Designing a nanobody against a BON domain-containing protein

The nanobody covers a helix and the neighbouring strand of its target, a BON domain-containing protein from Streptosporangiales. The helix presents small alanines among aromatic and charged side chains, while the strand offers backbone groups for hydrogen bonding.

Target sequence: MDIWDPPHYVAARVQRAIAEDERTNELGIKVDIRGDQLFLRGQVCEEDQRERVAEVAAEAAPGLVVHNEVICVAVGEPGEEELL

Starting nanobody: QVQLQESGGGLVQAGGSLRLSCTTSGFTGDFRIMSWFRQAPGEEREFVGEIDENSGRTRYADSVKGRFTISRDNAKNTFYLQMNSLKTEDTAVYYCARFATTYSGGSYTADMSPWGQGTQVTVSS

Predicted starting complex, target first:
Amino acid sequence: MDIWDPPHYVAARVQRAIAEDERTNELGIKVDIRGDQLFLRGQVCEEDQRERVAEVAAEAAPGLVVHNEVICVAVGEPGEEELL
Amino acid sequence: QVQLQESGGGLVQAGGSLRLSCTTSGFTGDFRIMSWFRQAPGEEREFVGEIDENSGRTRYADSVKGRFTISRDNAKNTFYLQMNSLKTEDTAVYYCARFATTYSGGSYTADMSPWGQGTQVTVSS
């Protein structure tokens, strides 16, 4: 579809795509859209998770510039990042 | 705290019907979309359908088009998934999710409700 979707729908579509993908559906990623810019924020345990989130977002929102601001936190003690 | 609660699942014979419910307390935003997902054992979580809470526009996965219908009770903040002509491949745990988008400072920020426990639908032949 070449028809422009409203930005709020695009943001929700990106979140839906992240929720649907098995590598990203538990990561708690936040999606921000400003103009033609898309920002991804959150924390993940592995770099391939960080990369996968950006791939999923780019596929769901073609034509937006994706800024992957997700932080990859080095593998640490299980549970510390999940207590909050 | 945001809570989503799925209910209405059960055992049903192929060709039968079920209606699932999704109730929510909270999770607000300027724009909201309610979506249904399902996950069968050993498979990825799969989008089933959605409703834009503002416009009422619905959209469905091809595998369920014509068989499943999403509706809402505006007064009670309750959403339904009516499932007709059920098939054995519809067997899965069904989840609802709410996506909220807030406009502030020139940007749209989208967030998703935490996953609930889901409700099991089992379709026997």

All structures and effects on binding described here are computed, not measured. Residues are numbered sequentially along each chain, not by an antibody scheme. Each candidate is made from, and compared with, the best design so far, called the reference.

1. What does Tyr108Val/Ala110Trp do in CDR3? The candidate is predicted to bind far worse. In the reference, binder Tyr108 rests against target Pro7 and His8, binder Ala110 meets target Ala11, and both pair their backbones with the target strand. The candidate cannot be placed reliably. Tryptophan may be too bulky here, but the two effects cannot be separated.

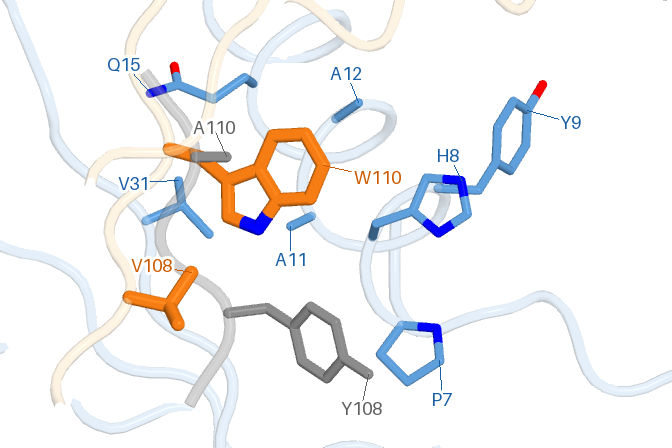
Tyr108Val/Ala110Trp is overlaid on the reference pose, with old side chains gray, new ones orange, and target residues including Pro7, His8 and Ala11 blue. Throughout, dashed lines are the polar contacts of just the one model drawn; some don't hold up in repeat predictions, and the text doesn't count them.

2. How does Phe99Tyr/Ala110Ile fare? It too is predicted to bind far worse. Binder Phe99 lies against Gln15, Arg16 and Ala19 of the target helix. With no dependable structure for the candidate, a buried hydroxyl at 99 and crowding at 110 are only possible explanations.

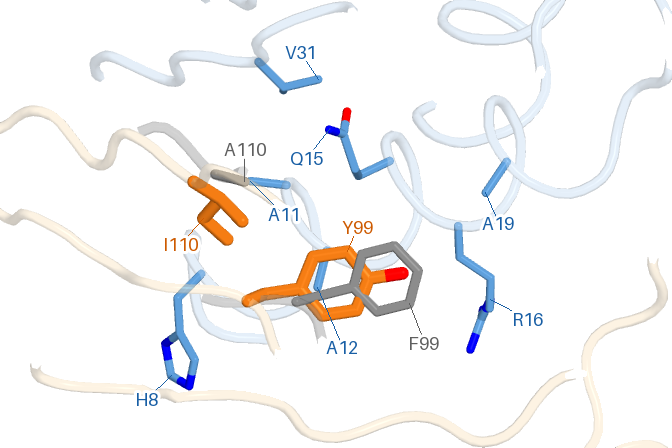
Phe99Tyr/Ala110Ile appears with target Ala11, Gln15, Arg16 and Ala19.

3. What follows from Gly106Ala/Ser107Tyr? Predicted binding is worse. Binder Gly106 only grazes target Ile33 and Arg34, and binder Ser107 leans on that arginine. The new contacts are uncertain, but this part of CDR3 may need glycine's flexibility or lack room for a ring.

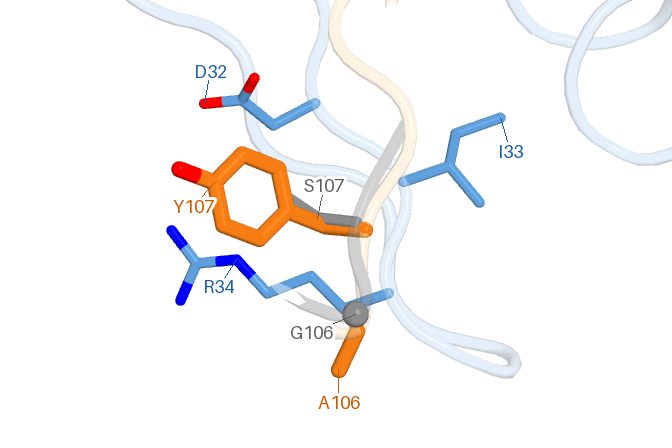
Gly106Ala/Ser107Tyr is shown beside target Asp32, Ile33 and Arg34.

4. What is the effect of Met112Leu in CDR3? This candidate is predicted to bind worse. Methionine touches target Ala19, and branched leucine may fit differently in this loop, though no trustworthy pose shows how.

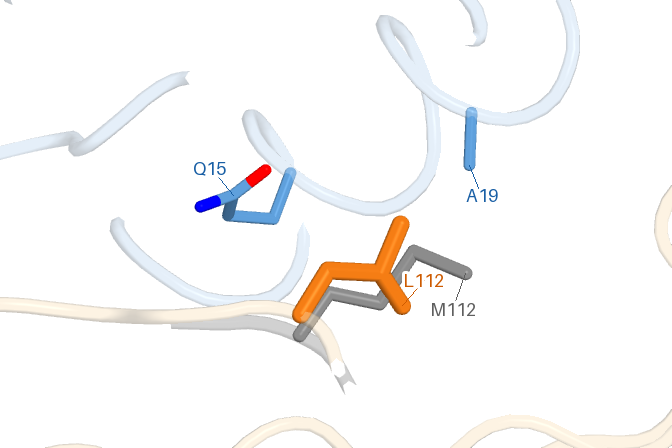
Met112Leu is drawn with target Gln15 and Ala19.

5. How does Thr101Val in CDR3 compare? It is predicted to bind better and becomes the reference. Threonine contacts target His8 and hydrogen-bonds to its backbone. Valine keeps the packing without the bond, while binder Ser107 stops packing against target Arg34. Valine has a methyl in place of the hydroxyl, so perhaps that bond does not repay the cost of taking a polar group out of water.

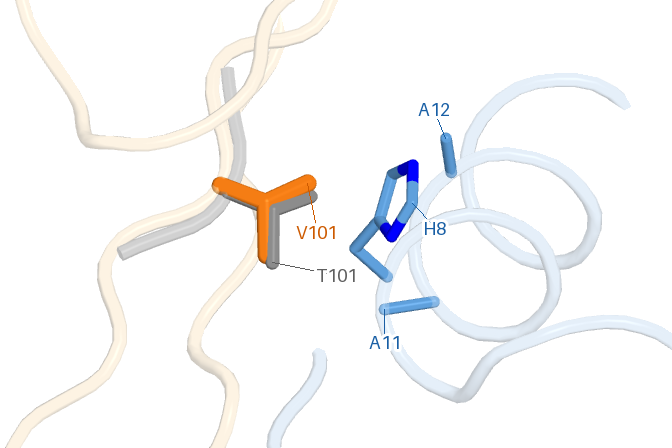
Thr101Val is shown with target His8, Ala11 and Ala12.

6. What does Gly105Glu do in CDR3? Predicted binding is about the same, so glycine stays. Both residues hydrogen-bond to target Arg34 through their backbone, and the added carboxylate finds no salt bridge.

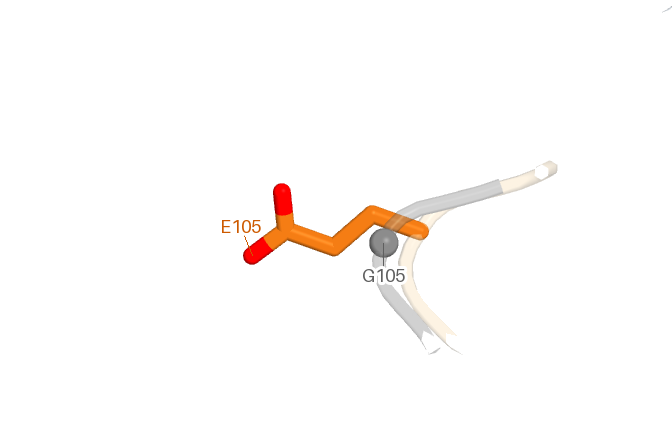
Gly105Glu appears with no target residue near enough to draw.

7. How does Met112Leu behave alongside Val101? Again the candidate is predicted to bind worse. Methionine's packing against target Ala19 gives way to glancing contact with target Gln15 and Ala19. Binder Ala110 gains packing against that glutamine, apparently without making up the difference.

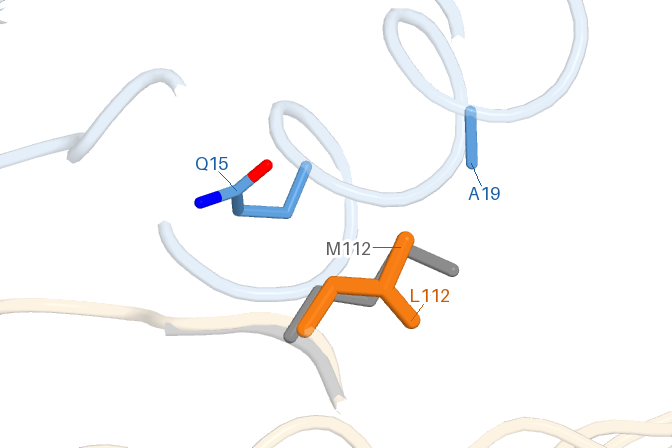
Met112Leu is seen near target Gln15 and Ala19.

8. What comes of Arg32Tyr/Ser107Thr? The pair is predicted to bind better, and both replacements enter the reference. Binder position 32, in CDR1, has no stable target contact before or after. Binder position 107 trades a hydrogen bond to target Arg34 for packing against target Asp32. Threonine's extra methyl may help, or the tyrosine may act indirectly, but neither is tested alone.

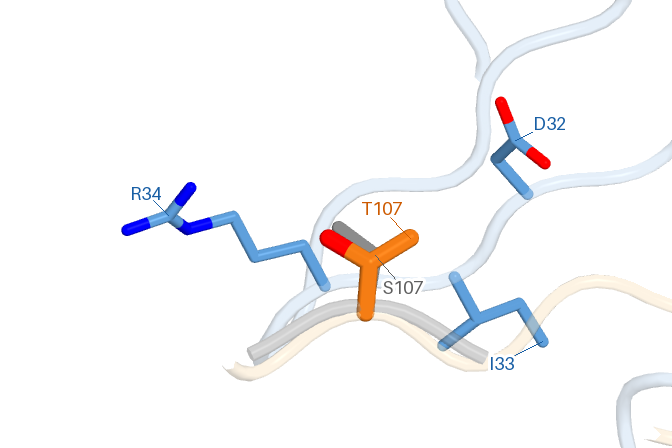
Ser107Thr is drawn with target Asp32, Ile33 and Arg34.

9. How does Ala110Tyr/Asp111Leu fare? Binding is predicted to be far worse. The tyrosine keeps alanine's backbone bonds to target Gln15 and Val31 and adds hydrogen bonds and packing with target His8. Leucine reduces a salt bridge with target Lys30 to simple packing. Elsewhere some contacts appear, but binder Ile33 and Glu50 lose hold of target Tyr9. The gains may come at the price of a shifted interface and a lost charge pair.

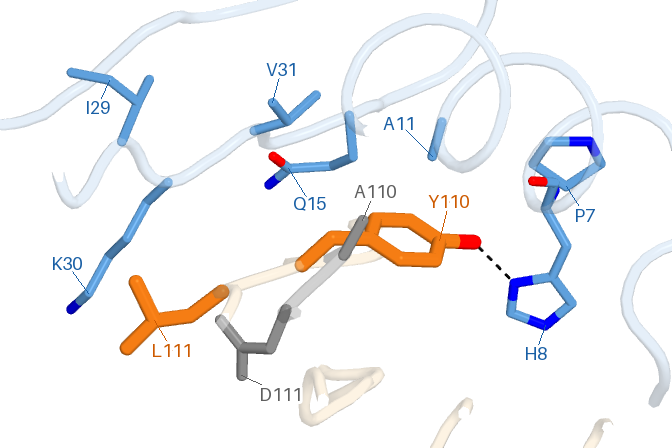
Ala110Tyr/Asp111Leu appears with target His8, Ala11, Gln15, Lys30 and Val31.

10. What happens with Phe31Tyr in CDR1? Predicted binding is essentially unchanged, and the reference keeps phenylalanine. Either ring rests against target His8, and the hydroxyl adds no contact.

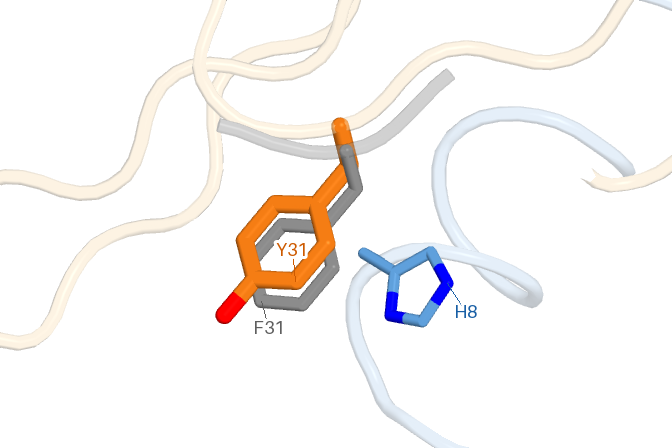
Phe31Tyr is shown beside target His8.

11. What happens with Phe31Asn? This candidate is predicted to bind far worse. Asparagine still touches target His8, so the contacts alone do not explain the drop. Since tyrosine is tolerated, a broad aromatic face against the histidine probably matters.

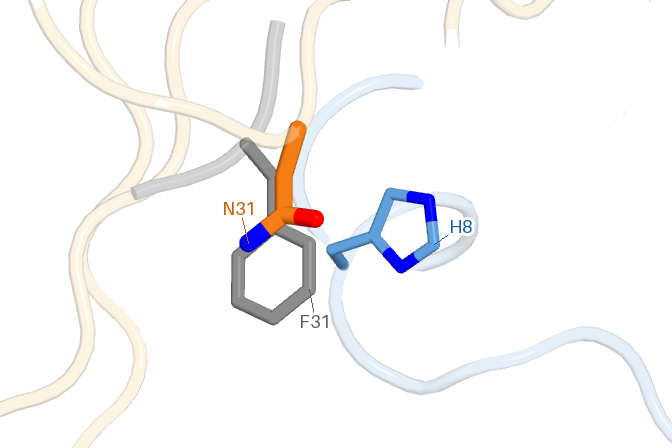
Phe31Asn is shown beside target His8.

12. What does Tyr108Val do alone? It is predicted to bind worse. Valine retains the packing against target Pro7 and His8 and the backbone bond to target Ile33. Farther away, binder Ile33 leaves target Ala12, binder Asp52 takes over from Glu50 at target Tyr9, and binder Phe37 reaches target Ala19. The larger ring may help set how the whole nanobody sits.

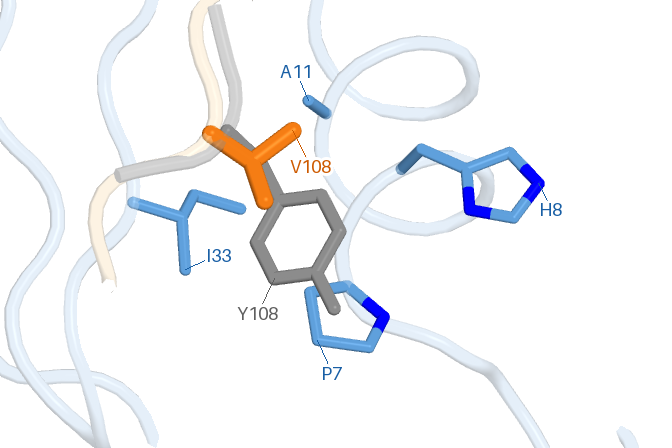
Tyr108Val is drawn with target Pro7, His8, Ala11 and Ile33.

13. How does Glu50Gln/Ala110Tyr compare? The prediction is far worse binding. In CDR2, binder Glu50 hydrogen-bonds to target Tyr9 and forms a salt bridge with target Arg16, which neutral glutamine cannot reproduce. No reliable pose emerges, and the lost charge, the bulk at 110 or both could be responsible.

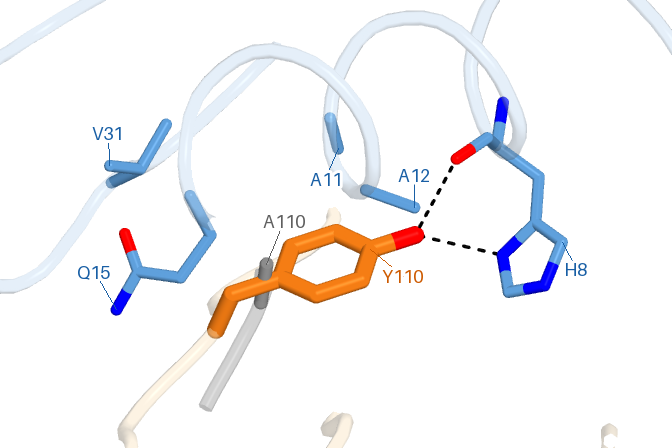
Ala110Tyr appears with target His8, Ala11, Ala12, Gln15 and Val31.

14. What does Met112Leu do in the present reference? Here it is predicted to bind better, and it is carried forward. Leucine gives up firm contact with target Ala19 and brushes target Gln15, Ala19, Asn25, Leu27 and Ile29. Such light contacts do not explain the reversal. Arg32Tyr/Ser107Thr, the only difference from candidate 7, may alter the loop's position, or the predictions may simply vary.

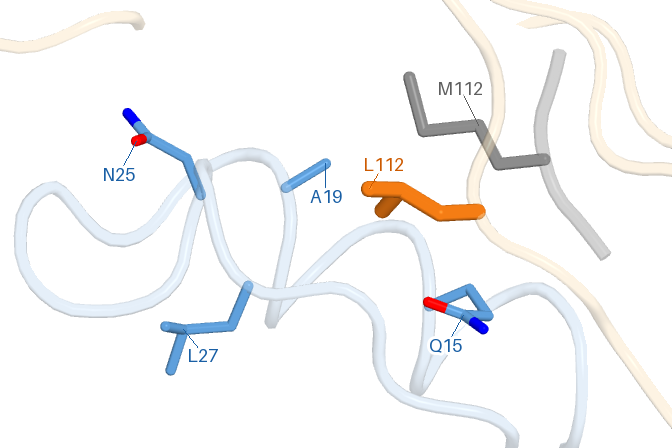
Met112Leu is shown with target Gln15, Ala19, Asn25 and Leu27.

15. What is the effect of Leu112Phe? The candidate is predicted to bind better and becomes the reference. Leucine's loose contacts give way to packing against Gly28 in a target loop. Glycine has no side chain, so its exposed backbone may suit a flat ring.

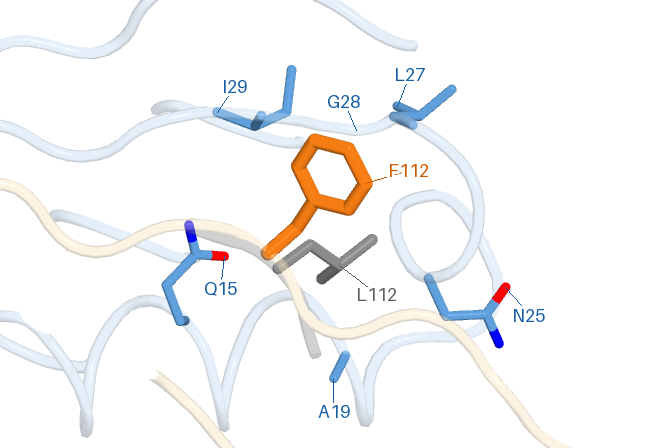
Leu112Phe is drawn with target Ala19, Asn25, Gly28 and Ile29.

16. What comes of Phe112Arg? It is predicted to bind worse, so phenylalanine stays. Arginine hydrogen-bonds to the backbone of target Asn25 but loses the packing against target Gly28, and binder Asp111 loses a backbone bond to target Gln15. The polar contact seems a poor substitute for the ring.

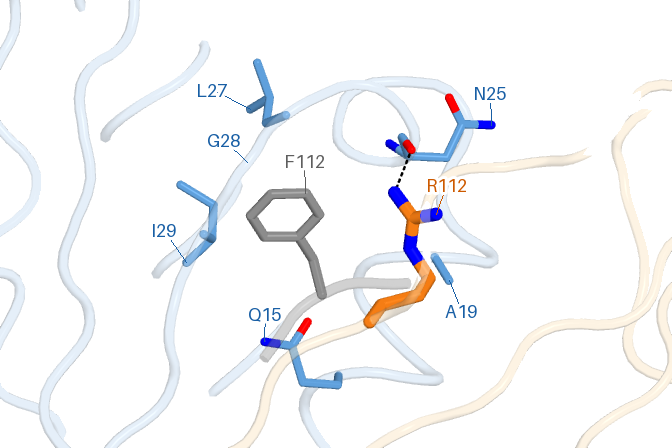
Phe112Arg is drawn with target Gln15, Asn25, Gly28 and Ile29.

The best design is candidate 15, which carries Arg32Tyr/Thr101Val/Ser107Thr/Met112Phe. It has a confidently modelled interface and is predicted to bind far better than the starting nanobody.

Final sequence: QVQLQESGGGLVQAGGSLRLSCTTSGFTGDFYIMSWFRQAPGEEREFVGEIDENSGRTRYADSVKGRFTISRDNAKNTFYLQMNSLKTEDTAVYYCARFAVTYSGGTYTADFSPWGQGTQVTVSS

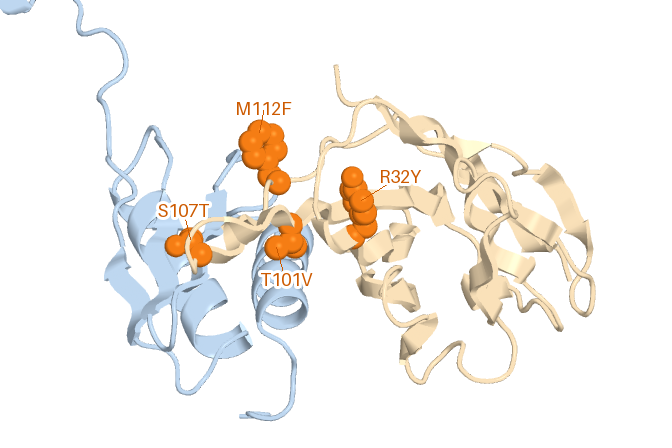
The whole final complex shows the target in pale blue and the binder in pale orange, with side chains that differ from the start as orange spheres.

Along the target helix, the predictions favor aromatic residues at binder positions 31 and 108 and nonpolar valine at 101, all around target His8. The best design also keeps binder Glu50 against target Tyr9 and Arg16, and binder Phe37, Phe47, Phe99 and Trp115 over the stretch from target Gln15 to Glu20, although none of these is tested alone.

Along the target strand, the predictions favor backbone pairing through binder positions 108 and 110, with alanine at 110 and acidic Asp111 facing target Lys30. Phenylalanine is preferred at binder position 112, against target Gly28, while binder Tyr32 and Thr107 are supported only as a pair.

The predictions argue against asparagine at binder position 31, valine at 108, arginine at 112 and enlarging 106 and 107 together. Bulk at 110 also looks risky: every candidate that has it is predicted to bind far worse, though each carries a second replacement.